# A nanobody against a TlpA family disulfide reductase

Our target is a TlpA family protein disulfide reductase from Chryseobacterium, possibly one domain of the full protein. The site combines strands, neighbouring helices and the N-terminal loop, offering a hydrophobic surface with polar groups along its edge. Every structure and binding effect we discuss is inferred by computation, not observed.

The target sequence: MGTHFPIENYKNSEGKNFNSNDLKGKISFINFWSTHCEPCLEELPYLNKLKELSGETINFIAITYDSKEKVDQFLTKKPFNFQHITDSGQELKSYFTLLRNPMTFIVDKNGNIQEITGTIEETKFEILQKIVKESF

The starting nanobody: QVKLQQSGGGLVQPGGSLRLSCAASESVPNIINDGWYRQAPGNQRELVATIESLGSTNYADSVKGRFTISRDNAKNTVYLQMNNLEPGDTAVYYCNLQLVAPGLRIADYWGQGTQVTVSS

Modelled complex:
Amino acid sequence: MGTHFPIENYKNSEGKNFNSNDLKGKISFINFWSTHCEPCLEELPYLNKLKELSGETINFIAITYDSKEKVDQFLTKKPFNFQHITDSGQELKSYFTLLRNPMTFIVDKNGNIQEITGTIEETKFEILQKIVKESF
Amino acid sequence: QVKLQQSGGGLVQPGGSLRLSCAASESVPNIINDGWYRQAPGNQRELVATIESLGSTNYADSVKGRFTISRDNAKNTVYLQMNNLEPGDTAVYYCNLQLVAPGLRIADYWGQGTQVTVSS
């Protein structure tokens, strides 16, 4: 039903583009954020808890235009226990013409977008933790 | 092509209520927001309310406590319940649907507009 999430546009920690099939087989939570985004920081406890509640059955990925150096420095102070994709300013150009951080994309086991939501607060966290638990 | 069809406007006395409807011509995946905007003569279009697919809502300060946005997914319809209407609420109201198109591009669709008039 949903549109393909183009993970292949982004580079992994080794500097290689992801394969278009890398998300298949697991639900993925893909969070767009930046280190200068107060609502992004406010939702981190919820994001971390969603990851803690999952088993190995869900991918948790964070994407930002910030440099690896800025993200590494941020992580010395704040836990954010996702897989981090950094330095993505060029790939994010179209995203930033109309959207603001944070946004979380929930991608199904076929690699297609199922849900898109802004800042996660307590009510949304309760909905999302059900999705996490049902993926087991 | 998704089309948005609005209904429910009209003339009402201060203190009255109206319910606006905005029906999409088909089910639409990848919705970011449904929203309502309004524009009075001589003013810029302003945000009134939004609702996300997961149900989270946001309201302009001027309408908080008086207006309620809701969505019926089975009917592909978003509503704006407007209570305790004031002359300052007089405007053309537009619904908006924002979604993600292929390539993570953002598409906006707008309804045709409906007049709401609150006469003193």
């Amino acid at each position: 039903m949903g549109t393909h999430f183009p993970i292949e546009n982004y580079k992994n920690s080794e500097g290689k583009n992801f394969n278009s099939n890398d998300l298949k087989g697991k639900i993925s939570f893909i969070n767009f954020w930046s280190t200068h985004c107060e609502p992004c920081l406010e939702e981190l406890p919820y994001l971390n808890k969603l990851k803690e509640l999952s088993g190995e059955t869900i991918n948790f990925i964070a994407i930002t235009y910030d440099s690896k150096e800025k993200v590494d420095q941020f992580l010395t102070k704040k836990p954010f226990n996702f897989q981090h994709i950094t330095d993505s300013g060029q790939e994010l150009k179209s995203y930033f013409t109309l959207l603001r951080n944070p946004m979380t994309f929930i991608v199904d086991k076929n690699g297609n977008i199922q849900e898109i939501t802004g800042t996660i607060e307590e009510t949304k966290f309760e909905i999302l933790q059900k999705i996490v638990k049902e993926s087991f | 092509q998704v089309k948005l069809q609005q209904s429910g406007g009209g003339l009402v006395q201060p203190g009255g209520s109206l319910r606006l409807s905005c029906a999409a011509s088909e089910s639409v995946p990848n919705i970011i927001n449904d929203g309502w905007y309004r524009q009075a003569p001589g003013n810029q279009r302003e945000l009134v309310a939004t609702i996300e697919s997961l149900g989270s809502t946001n309201y302009a300060d001027s309408v908080k406590g008086r207006f309620t946005i809701s969505r019926d997914n089975a009917k592909n319809t978003v509503y704006l319940q407007m209570n305790n209407l004031e002359p300052g609420d007089t405007a053309v109201y537009y619904c908006n649907l924002q979604l993600v198109a292929p390539g993570l591009r953002i598409a906006d669709y707008w309804g045709q507009g409906t007049q709401v008039t609150v006469s003193s």

Numbering is sequential along each chain, with no antibody scheme applied. At the outset, the nanobody's CDR1 meets the target's Thr3, Ile113 and Ile116, while CDR2 lies along Glu115 and Thr117 and reaches Lys124. CDR3 covers a largely nonpolar patch that includes the target's Phe5, Pro6 and Phe105. We compare each variant with the parent sequence, meaning the best design so far.

## CDR2 and the target's strand

With threonine in place of the nanobody's Glu52, the variant is predicted to bind far worse. The glutamate rests against the target's Thr117, hydrogen-bonds to it and to the Gly118 backbone, and forms a salt bridge with Lys124. Threonine is shorter and uncharged, so it probably cannot maintain this network, and the complex has no reliable placement.

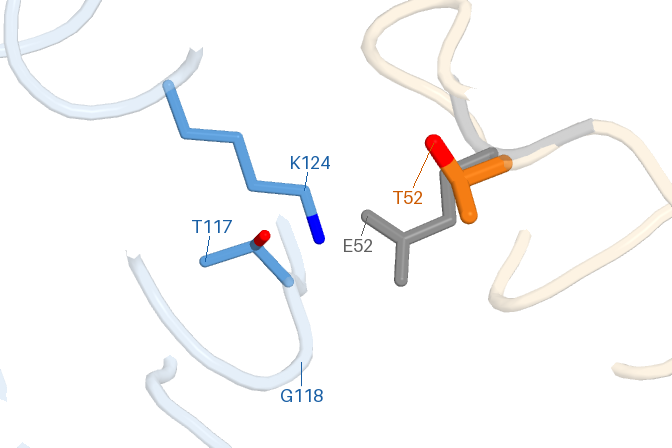
Threonine (orange) in place of Glu52 (gray), with the target's Thr117, Gly118 and Lys124 in blue. Each close-up shows one of several predicted models, with close polar atoms joined by dashes; the discussion ignores those that don't recur across predictions.

Leucine in place of Glu52 is expected to give a much weaker binder. Again the binding mode is uncertain. Leucine offers bulk, but its side chain can neither accept hydrogen bonds nor pair with a lysine.

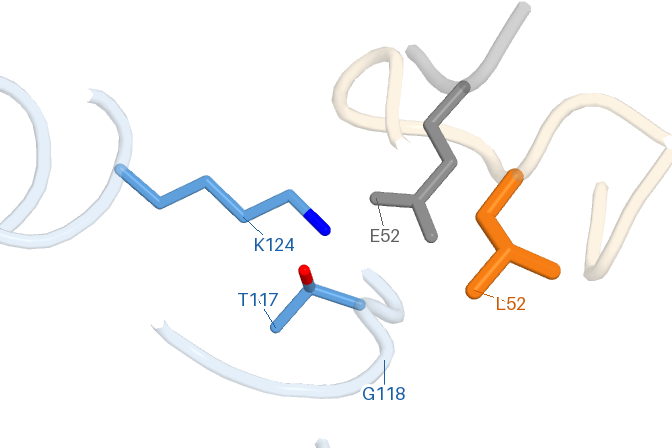
Leucine in place of Glu52, beside the target's Thr117, Gly118 and Lys124.

## Across the three binding loops

Next comes threonine in place of Ile31 in CDR1, with tyrosine in place of Leu104 in CDR3, and the pair greatly underperforms in silico. Ile31 only grazes the target's Ile116, whereas Leu104 nestles against Phe5, Pro6 and Phe105. Tyrosine may crowd that patch, but with two mutations and no dependable structure we cannot assign blame.

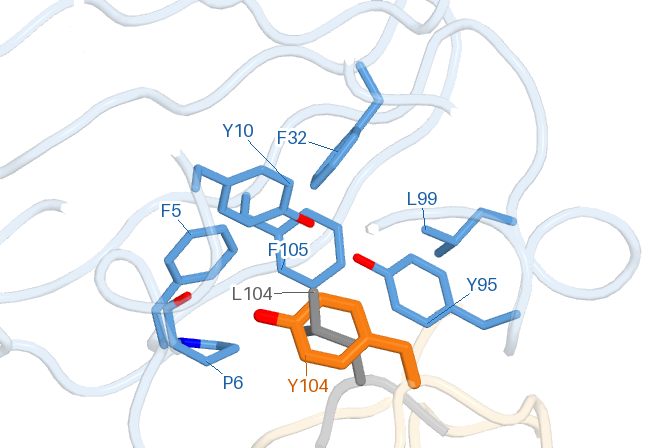
Tyrosine in place of Leu104, among target residues including Phe5, Pro6 and Phe105.

Glycine in place of the nanobody's Ile32 is predicted to be harmful. The isoleucine lies against the target's Ile116, and without it the complex is poorly defined. Glycine presumably gives up hydrophobic contact while making CDR1 more flexible.

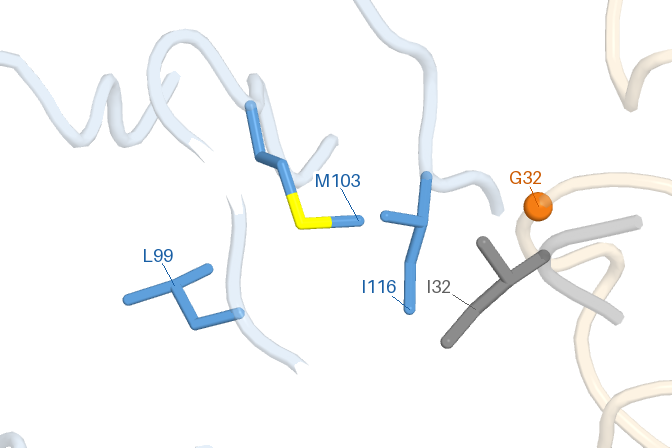
Glycine in place of Ile32, near the target's Leu99, Met103 and Ile116.

Serine in place of Asn30 in CDR1, together with glycine in place of Ser56 in CDR2, is predicted to bind better. Asn30 hydrogen-bonds to the target's Thr3 and leans on Ile113, while serine only brushes these residues, Gly2 and Ile116. Ser56 skims the target's Glu121 and Lys124, and glycine skims just Lys124. Lighter contacts do not explain the gain, and neither mutation can take sole credit. Both enter the parent sequence.

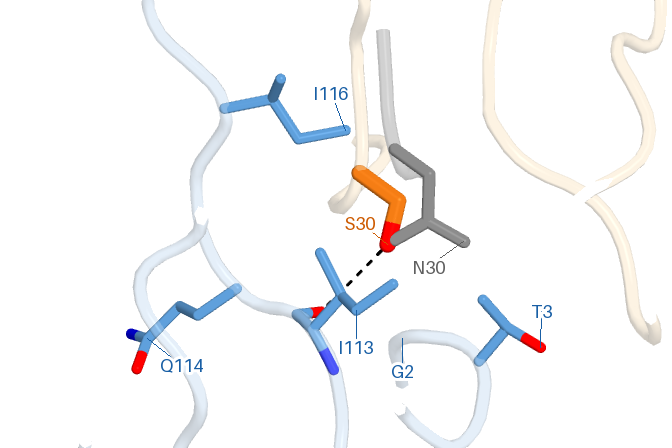
Serine in place of Asn30, near the target's Gly2, Thr3, Ile113 and Ile116.

Within CDR3, leucine in place of Ala101 plus isoleucine in place of Leu104 is predicted to be highly damaging. Position 101 stays at the fringe of the target's Thr3. Leu104 sits against the target's Pro6 and Tyr95 in this parent sequence, and so does isoleucine, so the contacts leave the loss unexplained.

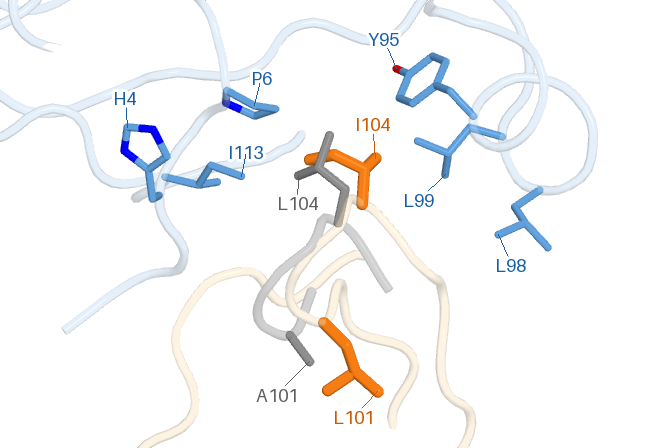
Isoleucine in place of Leu104 and leucine in place of Ala101, with target residues including Pro6 and Tyr95.

Back in CDR2, glutamine in place of Glu52 is expected to make a far weaker binder. We get no trustworthy arrangement to replace the network with the target's Thr117, Gly118 and Lys124. Glutamine has nearly the same shape and can hydrogen-bond, but it is neutral, like threonine and leucine. The likely common cause is loss of the negative charge.

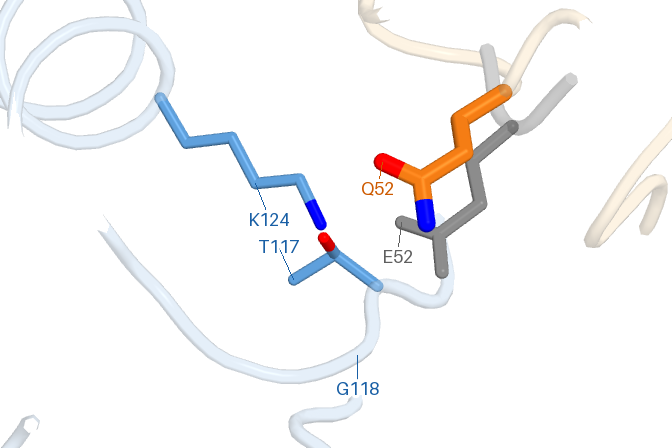
Glutamine in place of Glu52, beside the target's Thr117, Gly118 and Lys124.

A nanobody with phenylalanine in place of Ser30 and glutamine in place of Leu104 is predicted to bind much worse. Its position on the target is unresolved. A large ring replaces a small residue near the target's Thr3, and a polar amide replaces the leucine against Pro6 and Tyr95. Either could be responsible.

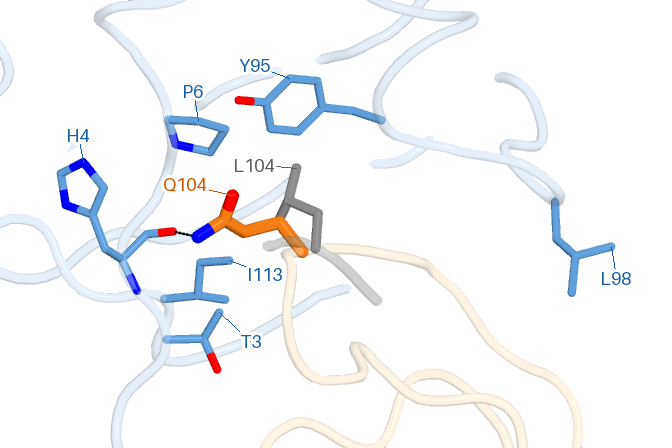
Glutamine in place of Leu104, with target residues including Pro6 and Tyr95.

Tryptophan in place of Ser30, combined with tyrosine in place of Ile106 in CDR3, underperforms severely in silico. Ile106 contacts the target's Leu98 in the parent sequence, but the variant settles into no convincing orientation. Limited room at position 30 would fit both aromatic substitutions, although neither is tested alone.

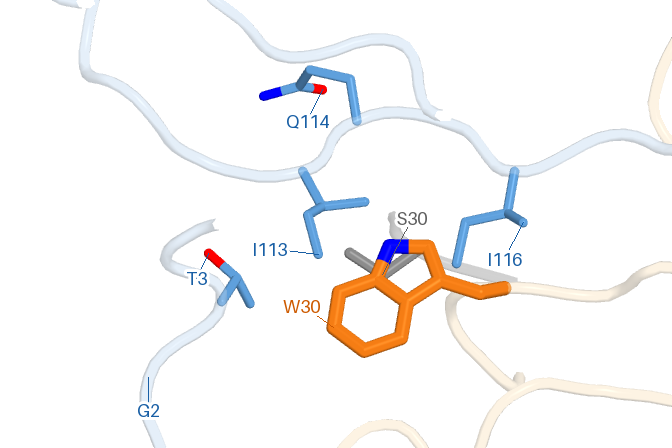
Tryptophan in place of Ser30, near the target's Gly2, Thr3, Ile113 and Ile116.

## The base of CDR3 and the nearby loops

Leucine in place of the nanobody's Gln98 is predicted to be advantageous. Glutamine makes no lasting contact with the target, whereas leucine settles against Tyr95. Covering that aromatic ring with a nonpolar side chain plausibly outweighs the contact lost between the nanobody's Leu54 and the target's Leu128. This mutation joins the parent sequence.

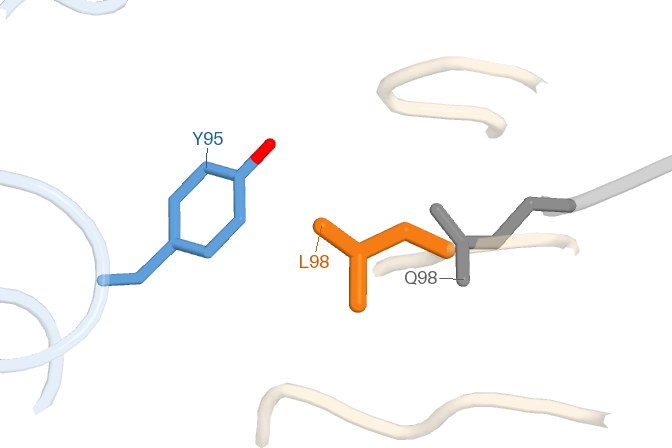
Leucine in place of Gln98, beside the target's Tyr95.

With valine in place of Ile32 and alanine in place of Ser53, we expect a weaker binder. The nanobody's Ile32 now touches the target's Tyr95, Met103 and Ile116, and the shorter valine loses Met103. In CDR2, alanine lacks the hydroxyl that hydrogen-bonds to the target's Glu115, leaving only faint contact with Glu115 and Ile116. Both losses may contribute.

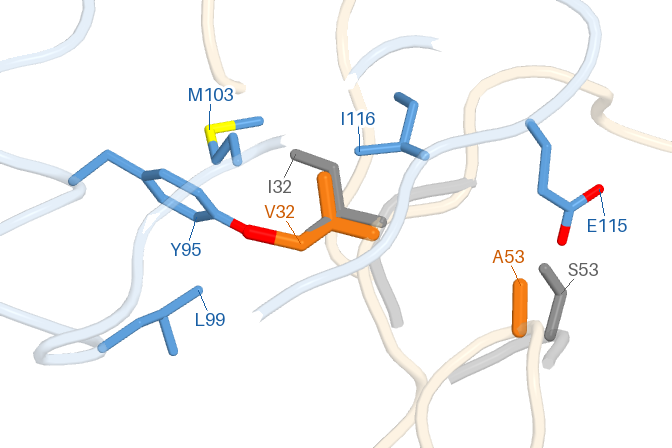
Valine in place of Ile32 and alanine in place of Ser53, with target residues including Tyr95, Met103, Glu115 and Ile116.

Valine in place of Ala107 in CDR3 is predicted to be harmless. Neither side chain engages the target consistently, which probably explains why the result is about the same. The parent sequence keeps alanine.

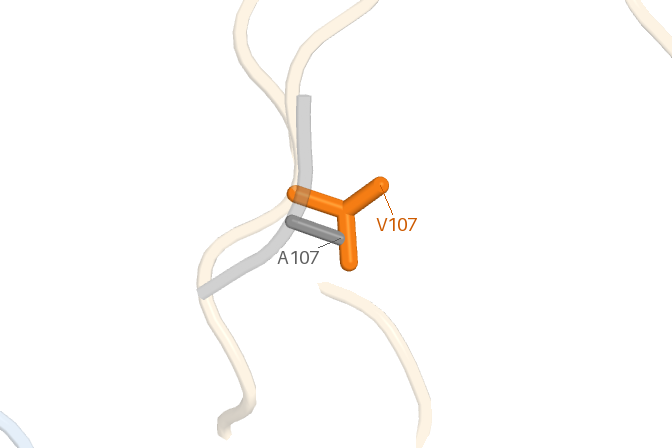
Valine in place of Ala107, with no target residue close enough to draw.

## CDR1 and its CDR3 neighbours

Arginine in place of the nanobody's Ile31 is predicted to be very harmful. Both residues merely graze the target's Ile116. Elsewhere, the nanobody's Ile32 loses the target's Met103, while its Leu54 regains Leu128. These small shifts do not account for so large a drop, though a long, charged side chain might disturb the loop.

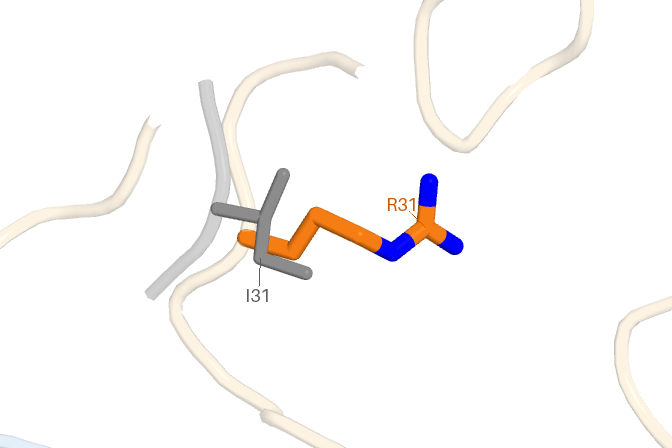
Arginine in place of Ile31, with no target residue close enough to draw.

The variant with alanine in place of Ile31 and leucine in place of Pro102 underperforms in silico. Alanine keeps the glancing contact with the target's Ile116, but leucine loses the hold that Pro102 has on the target's Thr3. The nanobody's Leu54 again reaches Leu128. Proline may also help shape CDR3, though the pair does not isolate its role.

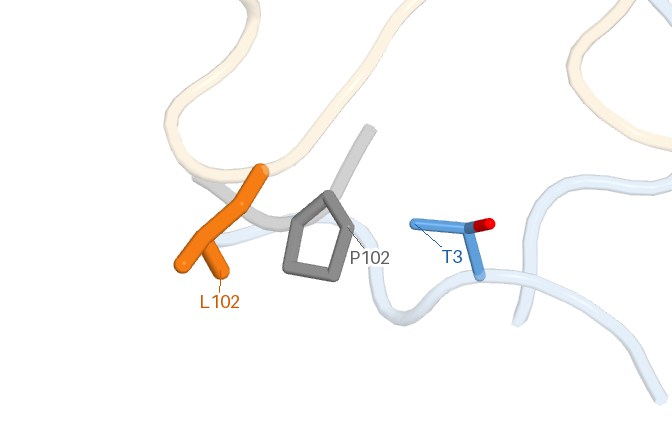
Leucine in place of Pro102, near the target's Thr3.

Proline in place of Ile31 is predicted to be tolerated, with essentially no change, and is not carried forward. It still brushes the target's Ile116. The nanobody's Ile32 loses Met103 here too, so that loss alone is unlikely to explain the arginine result. Position 31 may simply suit a nonpolar residue of moderate size.

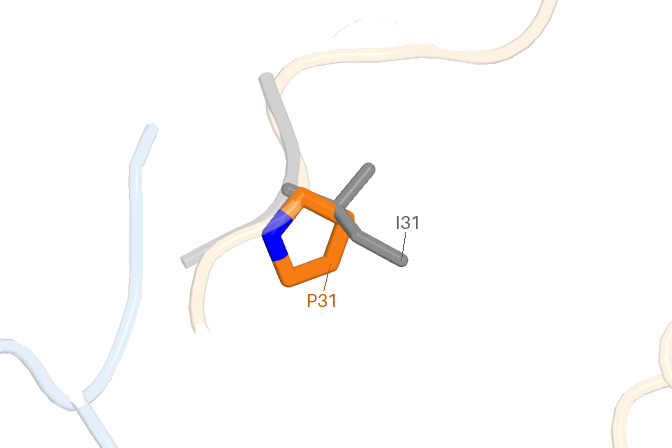
Proline in place of Ile31, with no target residue close enough to draw.

Phenylalanine in place of Asn33 in CDR1 is predicted to bind worse. Asparagine lightly touches the target's Tyr95, while the ring rests on Leu99, and the neighbouring Ile32 loses the target's Met103. A new hydrophobic contact need not help, perhaps because its bulk unsettles the loop.

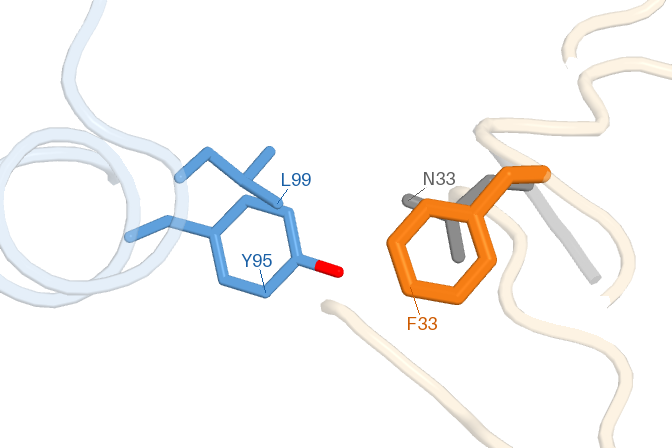
Phenylalanine in place of Asn33, near the target's Tyr95 and Leu99.

Tyrosine in place of Asn33, alongside valine in place of Leu104, is expected to yield a much weaker binder. This ring also reaches the target's Leu99, and the nanobody's Ile32 loses Tyr95. Leu104 now spans the target's Phe5, Pro6, Tyr10, Glu91 and Phe105, but valine retains only Phe5 and Pro6. Crowding in CDR1 and an underfilled pocket may both contribute.

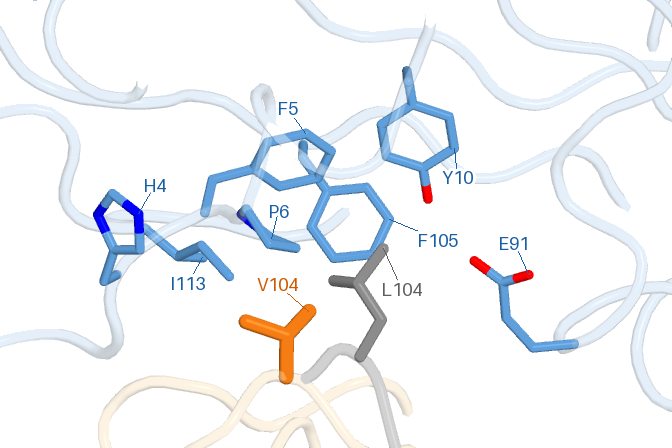
Valine in place of Leu104, among the target's Phe5, Pro6, Tyr10, Glu91 and Phe105.

## What this target wants

The best design carries serine in place of Asn30, glycine in place of Ser56 and leucine in place of Gln98. It is predicted to bind far better than the starting nanobody, with moderate confidence in the modelled interface.

Its sequence: QVKLQQSGGGLVQPGGSLRLSCAASESVPSIINDGWYRQAPGNQRELVATIESLGGTNYADSVKGRFTISRDNAKNTVYLQMNNLEPGDTAVYYCNLLLVAPGLRIADYWGQGTQVTVSS

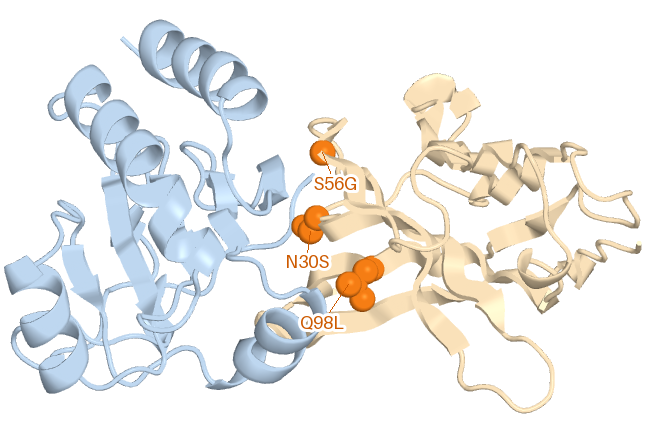
The final complex, with the target pale blue, the nanobody pale orange and the side chains that differ from the start as orange spheres.

The predictions favor a charged anchor beside a close-fitting hydrophobic surface. The anchor is the nanobody's Glu52, facing the target's Thr117, Gly118 and Lys124. Next to it, the nanobody's Ser53 hydrogen-bonds to Glu115, and its Leu54 lies over Glu115 and Thr117. At the target's N-terminus, the nanobody's small, polar Ser30 hydrogen-bonds to Thr3 in this final model, with its Pro102 alongside.

The hydrophobic surface appears to want aliphatic side chains with enough reach. The nanobody's Ile32, Leu98 and Ile106 gather around the target's Tyr95, its Val100 covers Phe105 and Ile116, and its Leu104 fills the patch around Phe5, Pro6 and Phe105.

The predictions argue against neutralizing the nanobody's Glu52, stripping the side chain from Ile32, or placing arginine at 31 or an aromatic ring at 33. They also discourage large rings at 30 and replacements for Leu104, although that evidence comes only from paired mutations.